User: My target is a DUF1027 domain-containing protein from the Terrabacteria group: MEVITIHNRKYQVLNNYKDAINIEELEEKITEYFDDFDYIVGDIAYGKLRLKGFNSKTNKNFKELNDVDKVNDYIKNNCAYGCRWFMISEIKN
My starting design is this 66-residue minibinder: QSILEKIIDYLQWVKNNVPDPLVQDFVKEYTSPLADSVKGGSEKKLRLFYEHMKSELDDMIELLQQ

Predicted structure:
């Protein structure tokens, strides 16, 4: 299991297509905005990292637009075929 | 100008001026949580939302203009 640490919080790497993860960029872009999300999905478009939060349906803050089950549809609609993207999930013990 | 007014003004500007279908999809996605945030959101959460949303949309718009 690959694990990364961002702002002293640990994340399991669920997907990392074409080595999209850059720790320094994540440290810069992950803010407290993501505290309400179970998952963070990032993609690289024209050299820029974009981030979106997603939740499981069991999360009290769940909204249909952030449904983790729709991540593949989000990537298909957001990135060109074969784009660089990743998905991380916080490890809470 | 309140943070809520900044959010509304920015999303309206992007909706009216950036016709790219992907950007328009993100405007719709960001608009939906705004209704909930207005009714129950703290100022801190609203500011975090604004900063994230604006940063992401600004980056997309910049890429379209290159």
């Amino acid at each position: 299991m690959e694990v990364i640490t961002i702002h002293n919080r640990k994340y399991q790497v669920l997907n990392n297509y074409k080595d999209a993860i850059n720790i320094e960029e994540l440290e810069e872009k992950i803010t407290e905005y993501f505290d309400d999300f179970d998952y963070i999905v990032g993609d690289i478009a024209y050299g820029k990292l974009r981030l979106k939060g997603f939740n499981s349906k069991t999360n009290k803050n769940f909204k249909e637009l952030n449904d983790v089950d729709k991540v593949n549809d989000y990537i298909k609609n957001n990135c060109a075929y074969g784009c660089r993207w990743f998905m991380i999930s916080e490890i809470k013990n | 100008q309140s943070i809520l007014e900044k959010i509304i003004d920015y999303l309206q500007w992007v909706k009216n001026n950036v016709p790219d279908p992907l950007v328009q999809d993100f405007v719709k996605e960001y608009t939906s949580p705004l209704a909930d945030s207005v009714k129950g959101g703290s100022e801190k959460k609203l500011r975090l939302f604004y900063e994230h949303m604006k940063s992401e949309l600004d980056d997309m718009i910049e890429l379209l203009q290159q």
What does the site look like?

Advisor: The structures and changes in binding described here are computed, not measured. The binder's third helix lies across the target's Y33, F34 and L51, with binder H52 touching each, then continues past target R50, K48 and Y46. Binder E56 and D59 form salt bridges with target K29. The second helix reaches the target's K52, K63, L65 and N78. Each round is compared with the parent, meaning the best design so far.

User: What does L48F+D59W do?

Advisor: It is predicted to be strongly deleterious. In the parent's third helix, L48 rests against target E32 and Y33, while D59 pairs with target K29. The variant cannot be placed reliably. Added bulk or lost charge could be responsible, but the mutations aren't separated.

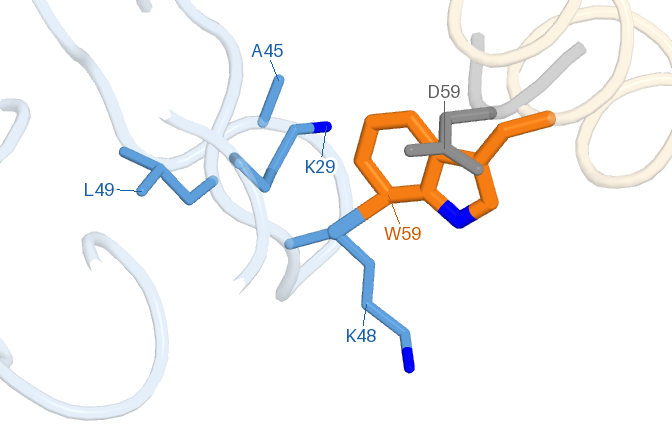
Binder D59W near target K29, A45, K48 and L49, with the old side chain gray, the new one orange and target residues blue. Only one of the repeated predictions is pictured each time, with dashes for its possible hydrogen bonds; the text counts only contacts that most of the models share.

User: And E29Q+E56Q?

Advisor: That is predicted to be neutral, so the parent stays. Binder position 29, in the second helix, loses its salt bridge to target K52, and position 56 loses its bridge to target K29. Q56 still touches target R50 and hydrogen bonds to the L51 backbone. Glutamine keeps glutamate's shape without its charge, so these two charges appear dispensable.

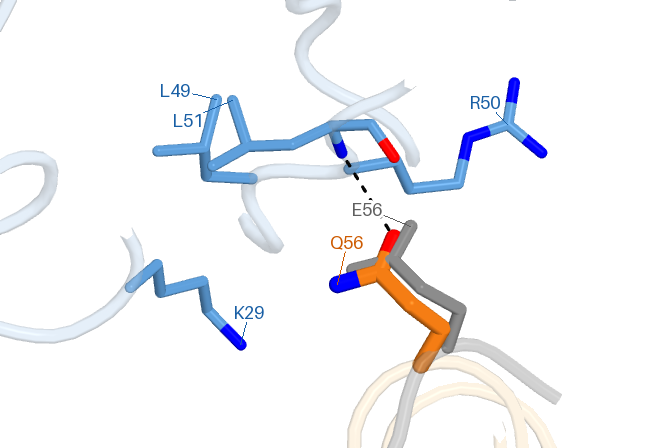
Binder E56Q beside target K29, R50 and L51.

User: How about L22F, in the second helix?

Advisor: The modelled interaction is about as strong as before. Leucine touches target N78, and the larger phenylalanine also reaches R50. That extra contact brings no clear advantage, and L22 remains.

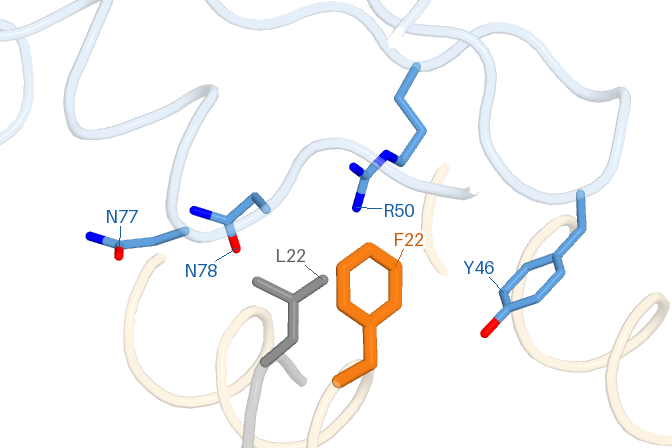
Binder L22F with target Y46, R50, N77 and N78.

User: What happens with F26L+D36R+D59F?

Advisor: It underperforms in silico and has no dependable pose. In the parent, F26 grazes target Y74 and N78, D36 pairs with target K63, and D59 with target K29. Arginine facing a lysine could be repulsive, though no single mutation can be blamed.

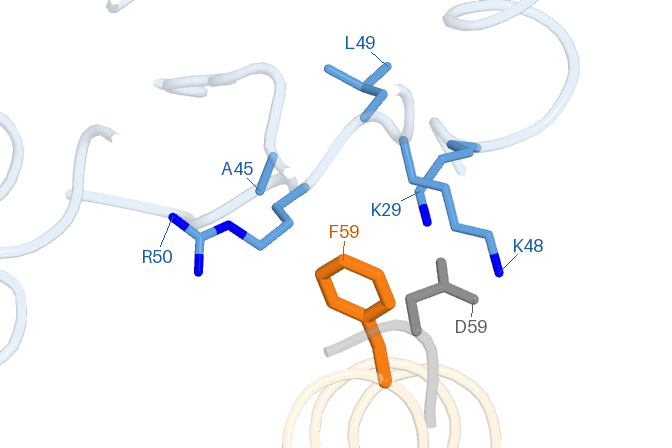
Binder D59F near target K29, K48 and R50.

User: And F26M+H52Q+L63K?

Advisor: This combination is expected to reduce affinity. The parent's H52 nestles against target Y33, F34 and L51 and hydrogen bonds to the L51 backbone, while its L63 lies against target Y46 and K48. The variant's placement is uncertain, so which contacts survive is unknown.

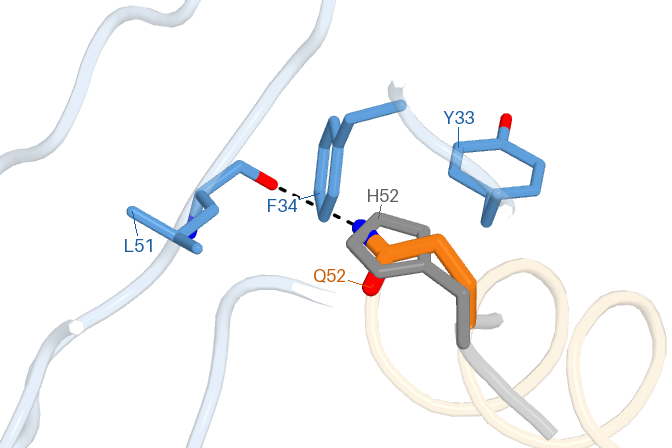
Binder H52Q with target Y33, F34 and L51.

User: What about H52Q alone?

Advisor: The modelled interaction gets weaker. Glutamine still touches target Y33 and F34, but loses both the packing and the backbone hydrogen bond at L51. A new contact between binder D59 and target K48 doesn't compensate. Histidine's flat, polar ring probably fits this spot better than a flexible amide.

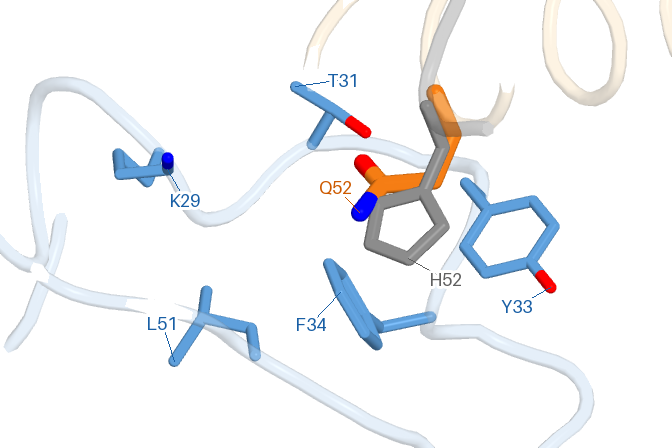
Binder H52Q amid target K29, T31, Y33, F34 and L51.

User: What does D59E+E62D change?

Advisor: Predicted affinity hardly moves. Binder E59 keeps the salt bridge to target K29, although binder E56 loses its own. Position 62, also in the third helix, makes no lasting contact with either acid. Neither mutation is kept.

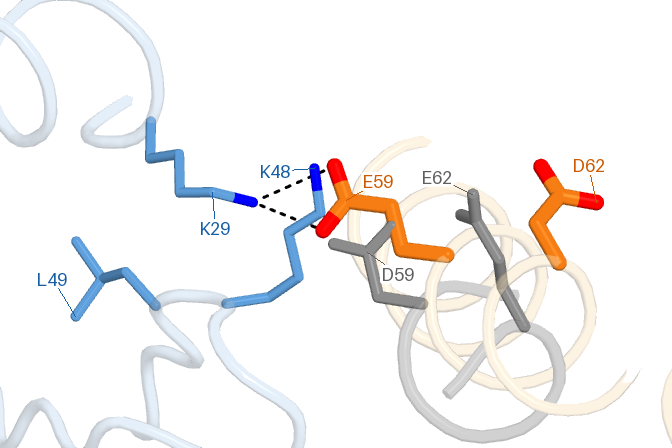
Binder D59E+E62D near target K29, K48 and L49.

User: And E62W?

Advisor: It is level with the parent by the score. Tryptophan reaches target K48, where glutamate had no stable contact, but covering this peripheral lysine seems to add little. E62 stays.

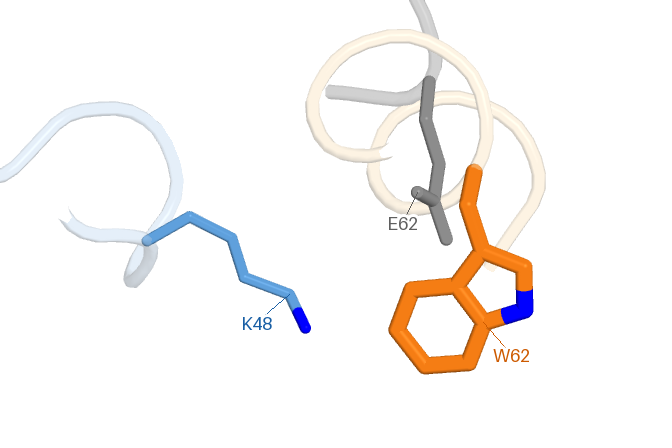
Binder E62W beside target K48.

User: How does F26W fare?

Advisor: It is predicted to be neutral and isn't carried forward. Phenylalanine only brushes target Y74 and N78 from the second helix, whereas tryptophan lies against K52 and Y74 and hydrogen bonds to N78. The contacts don't explain why this brings no gain.

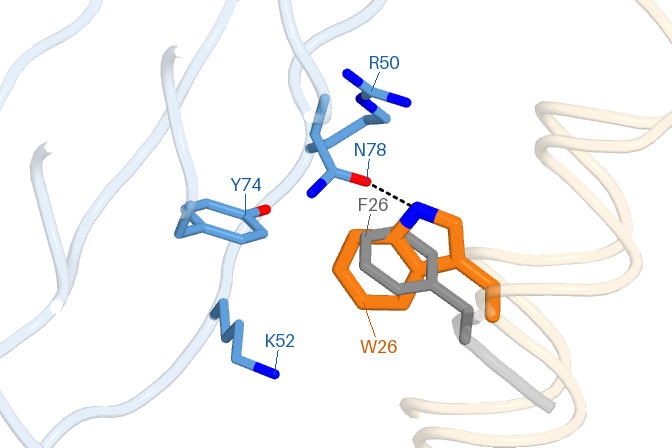
Binder F26W among target R50, K52, Y74 and N78.

User: What about H52N+L63K?

Advisor: It is far inferior by the score, with no trustworthy pose. Asparagine may be too short to replace histidine against target Y33, F34 and L51, and the new lysine would put positive charge near target K48. Their separate effects are unresolved.

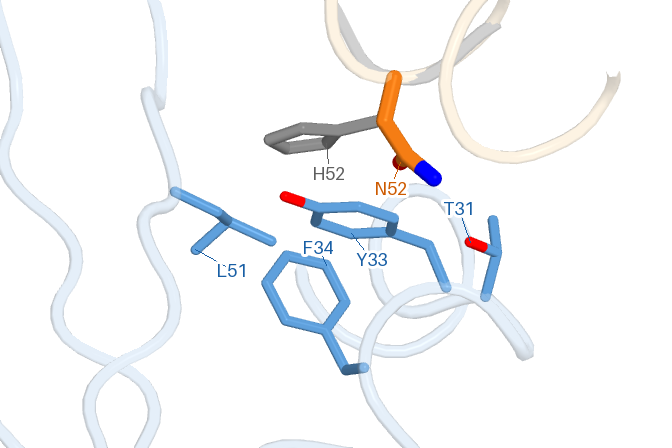
Binder H52N, laid onto the parent's pose, with target T31, Y33, F34 and L51.

User: What does E56A do?

Advisor: Affinity is expected to stay about the same, and so the parent stands. Alanine gives up glutamate's contacts with target K29, R50 and L51, suggesting that glutamate contributes little overall. Binder H52 also loses its hydrogen bond to the target's L51 backbone, so that bond alone probably doesn't explain histidine's value.

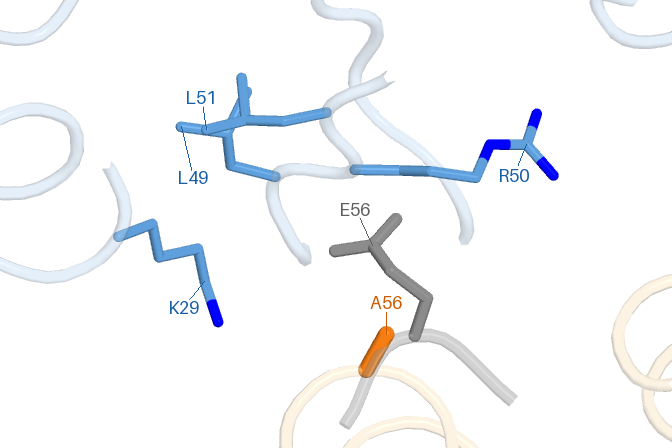
Binder E56A near target K29, R50 and L51.

User: And E56M?

Advisor: This is predicted to be beneficial, and the variant becomes the parent. Methionine trades glutamate's salt bridge and hydrogen bond for packing against target K29, R50 and L51, while binder S55 gains hydrogen bonding to target K29. Lysine and arginine have hydrocarbon stems that suit a flexible nonpolar neighbor. Plausibly, glutamate's bonds only repay the cost of shedding water, alanine leaves the space empty, and methionine fills it cheaply.

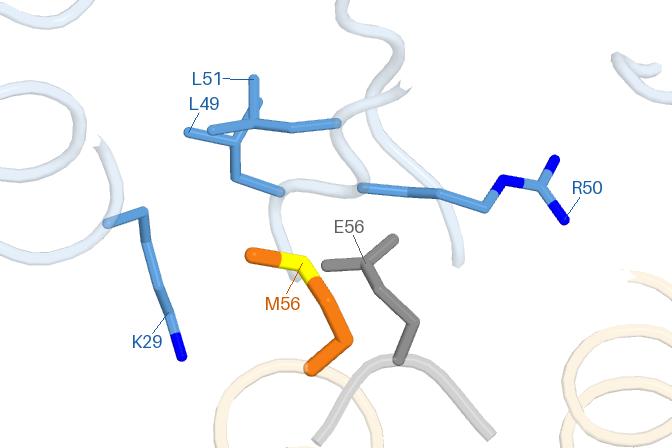
Binder E56M with target K29, L49, R50 and L51.

User: What does H52M do on that parent?

Advisor: It is expected to reduce affinity sharply, so H52 stays. Histidine sits against target Y33, F34 and L51 and bonds to the L51 backbone, whereas the methionine variant finds no reliable position on the target. Methionine has neither a flat ring nor a side-chain hydrogen bond donor. Being nonpolar and roughly the same size is apparently not enough here.

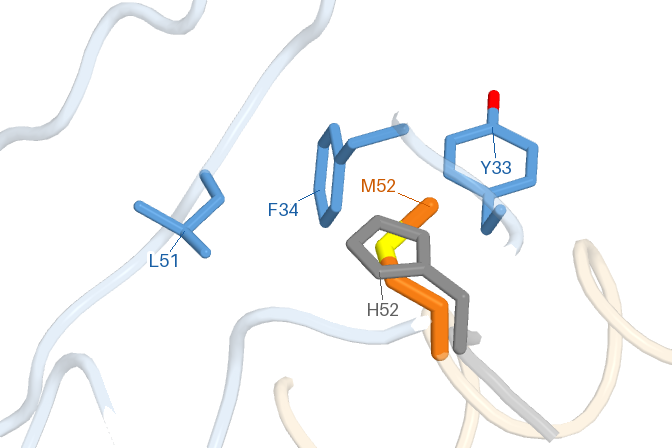
Binder H52M beside target Y33, F34 and L51.

User: And F26M+L63A?

Advisor: The modelled interaction gets much stronger, and both mutations are carried forward. Binder M26 touches target R50, as F26 does in this parent, and A63 touches target K48, as L63 does. The differences lie nearby: binder L22 gains contact with target R50, and binder M60 with target A45 and R50, while the backbone of binder S55 loses its hydrogen bond to target K29. Less bulky side chains may let their neighbors settle closer, but neither mutation can be credited alone.

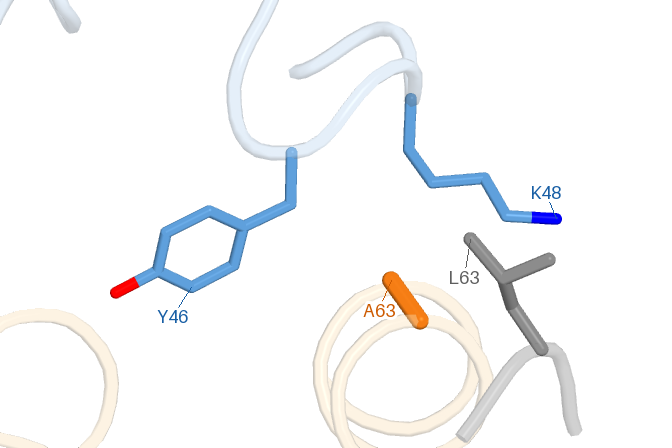
Binder L63A near target Y46 and K48.

User: How does Q1E+E29Q+D59S compare?

Advisor: It ties with the parent in silico, and none of the three is kept. Position 1, at the binder's tip, makes no lasting target contact either way. Binder position 29 exchanges its salt bridge with target K52 for a hydrogen bond to target N78. Binder D59 pairs with target K29 and touches K48, while S59 offers only a hydrogen bond to K29, and binder S55 loses its bond to that lysine. In this combination, a small polar residue seems an adequate substitute for the acid at 59.

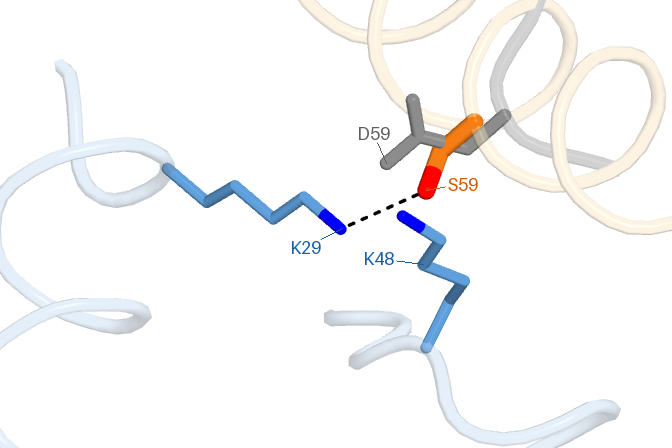
Binder D59S with target K29 and K48.

User: What about H52F+D59E?

Advisor: The pair is predicted to be deleterious, leaving the parent in place. Phenylalanine meets the same target residues as histidine, Y33, F34 and L51, but cannot hydrogen bond to the L51 backbone. E59 keeps aspartate's contacts with target K29 and K48. Elsewhere, binder L22, S55 and E62 lose their links to target R50, K29 and K48, respectively. Since D59E is tolerated in an earlier combination, the larger, nonpolar ring at 52 is the likelier cause, although it isn't tested alone.

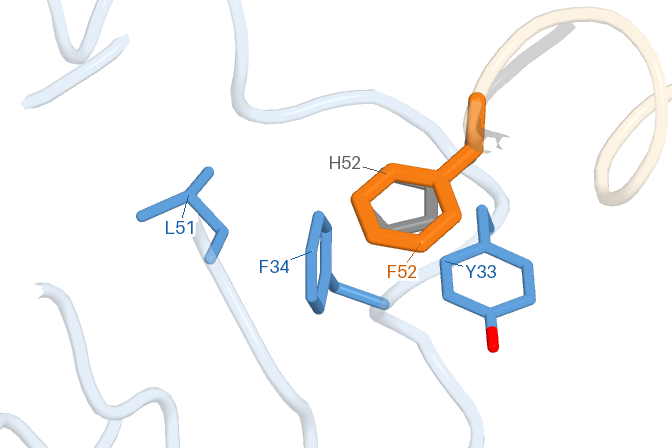
Binder H52F among target Y33, F34 and L51.

User: What happens with E29L+P33E+G40E?

Advisor: This variant is expected to enhance affinity, and it becomes the parent with all three mutations. In the binder's second helix, P33 only grazes target L65, whereas E33 lies against target Y33 and hydrogen bonds to it. Replacing proline may also steady the helix by restoring a backbone hydrogen bond donor. Binder L29 gives up the salt bridge to target K52 and lightly brushes Y74 and N78. Position 40, in a binder loop, has no stable target contact before or after, and binder K45 loses its bridge to target D36. P33E offers the most obvious explanation, but the gain belongs to the set.

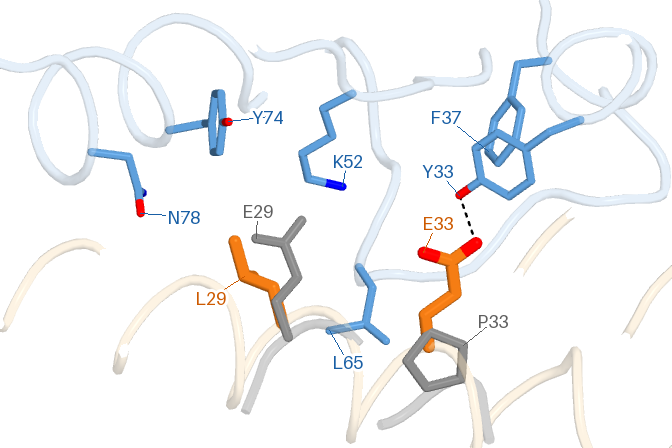
Binder P33E and E29L with target Y33, F37, K52, L65, Y74 and N78.

User: And L29K+L48Q?

Advisor: It is predicted to be neutral, so both leucines remain. Binder position 29 stays at the fringe, with lysine just reaching target N78. In the third helix, Q48 preserves leucine's contacts with target E32 and Y33 and adds a hydrogen bond to E32, while binder K45 regains its bridge to target D36. That partly polar surface seems to accept either a leucine or an amide of similar size.

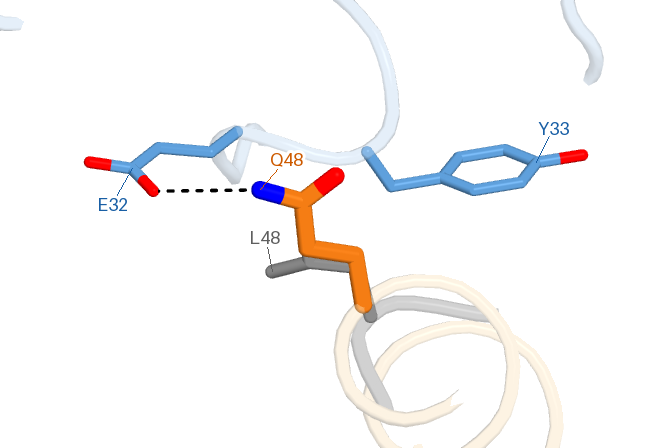
Binder L48Q beside target E32 and Y33.

User: How does K45I+F49P+A63L fare?

Advisor: It underperforms severely in silico and is set aside. In the parent, K45 skims target D36, F49 rests on target Y33, and A63 touches target K48. The variant's pose is too uncertain to assign new contacts. Proline would remove an aromatic contact and could distort the third helix just one turn before H52, while leucine restores bulk at 63. The share of each mutation is unknown.

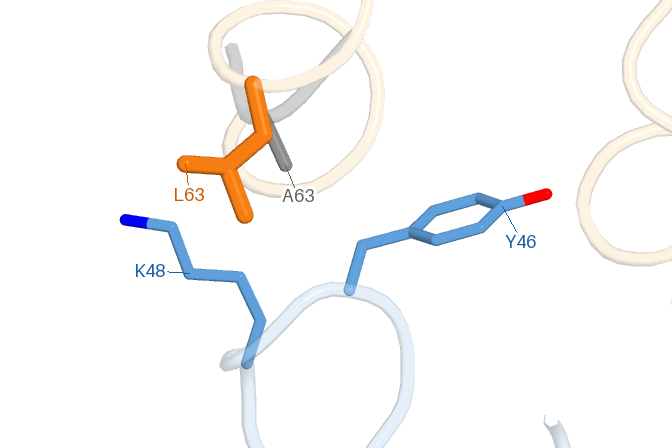
Binder A63L, laid onto the parent's pose, near target Y46 and K48.

User: Which design comes out best overall?

Advisor: The one carrying F26M+E29L+P33E+G40E+E56M+L63A, which is far superior to the start by the score and has a confidently predicted interface. Its sequence is: QSILEKIIDYLQWVKNNVPDPLVQDMVKLYTSELADSVKEGSEKKLRLFYEHMKSMLDDMIEALQQ

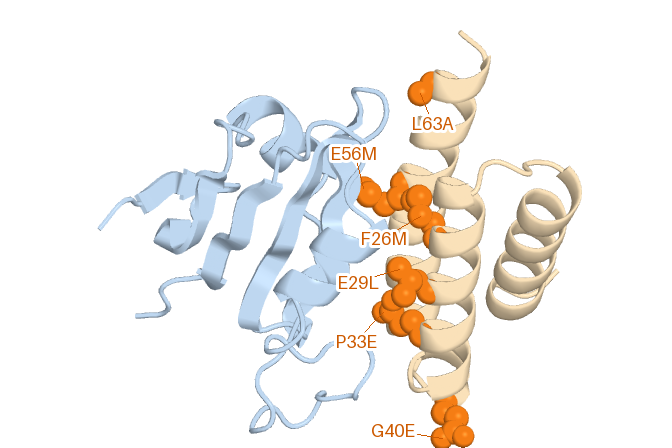
The whole final complex, with the target pale blue, the binder pale orange and the side chains that differ from the start as orange spheres.

User: So what does this target want from a binder?

Advisor: The predictions favor an interface built around the binder's third helix. Histidine at 52 fits against target Y33, F34 and L51, and every variant replacing it falls behind, suggesting that both its shape and its polarity matter. Binder L48 and F49 also cover target Y33. One turn past the histidine, methionine at 56 is preferred over glutamate for packing against target K29, R50 and L51, and binder M60 extends that nonpolar strip to target A45 and K48.

Around this core, the predictions favor methionine at 26 together with alanine at 63, and glutamate in place of proline at 33 as part of its three-mutation set. Position 59 accepts an acid or a small polar residue facing target K29. Binder positions 29 and 62 are permissive, and larger rings at 22, 26 or 62 add contacts without improving predicted affinity.

The clearest thing to avoid is replacing H52. Aromatics at 48 or 59, positive charges at 36 or 63 near the target's lysines, and proline within the third helix also look risky, though each appears only alongside other mutations.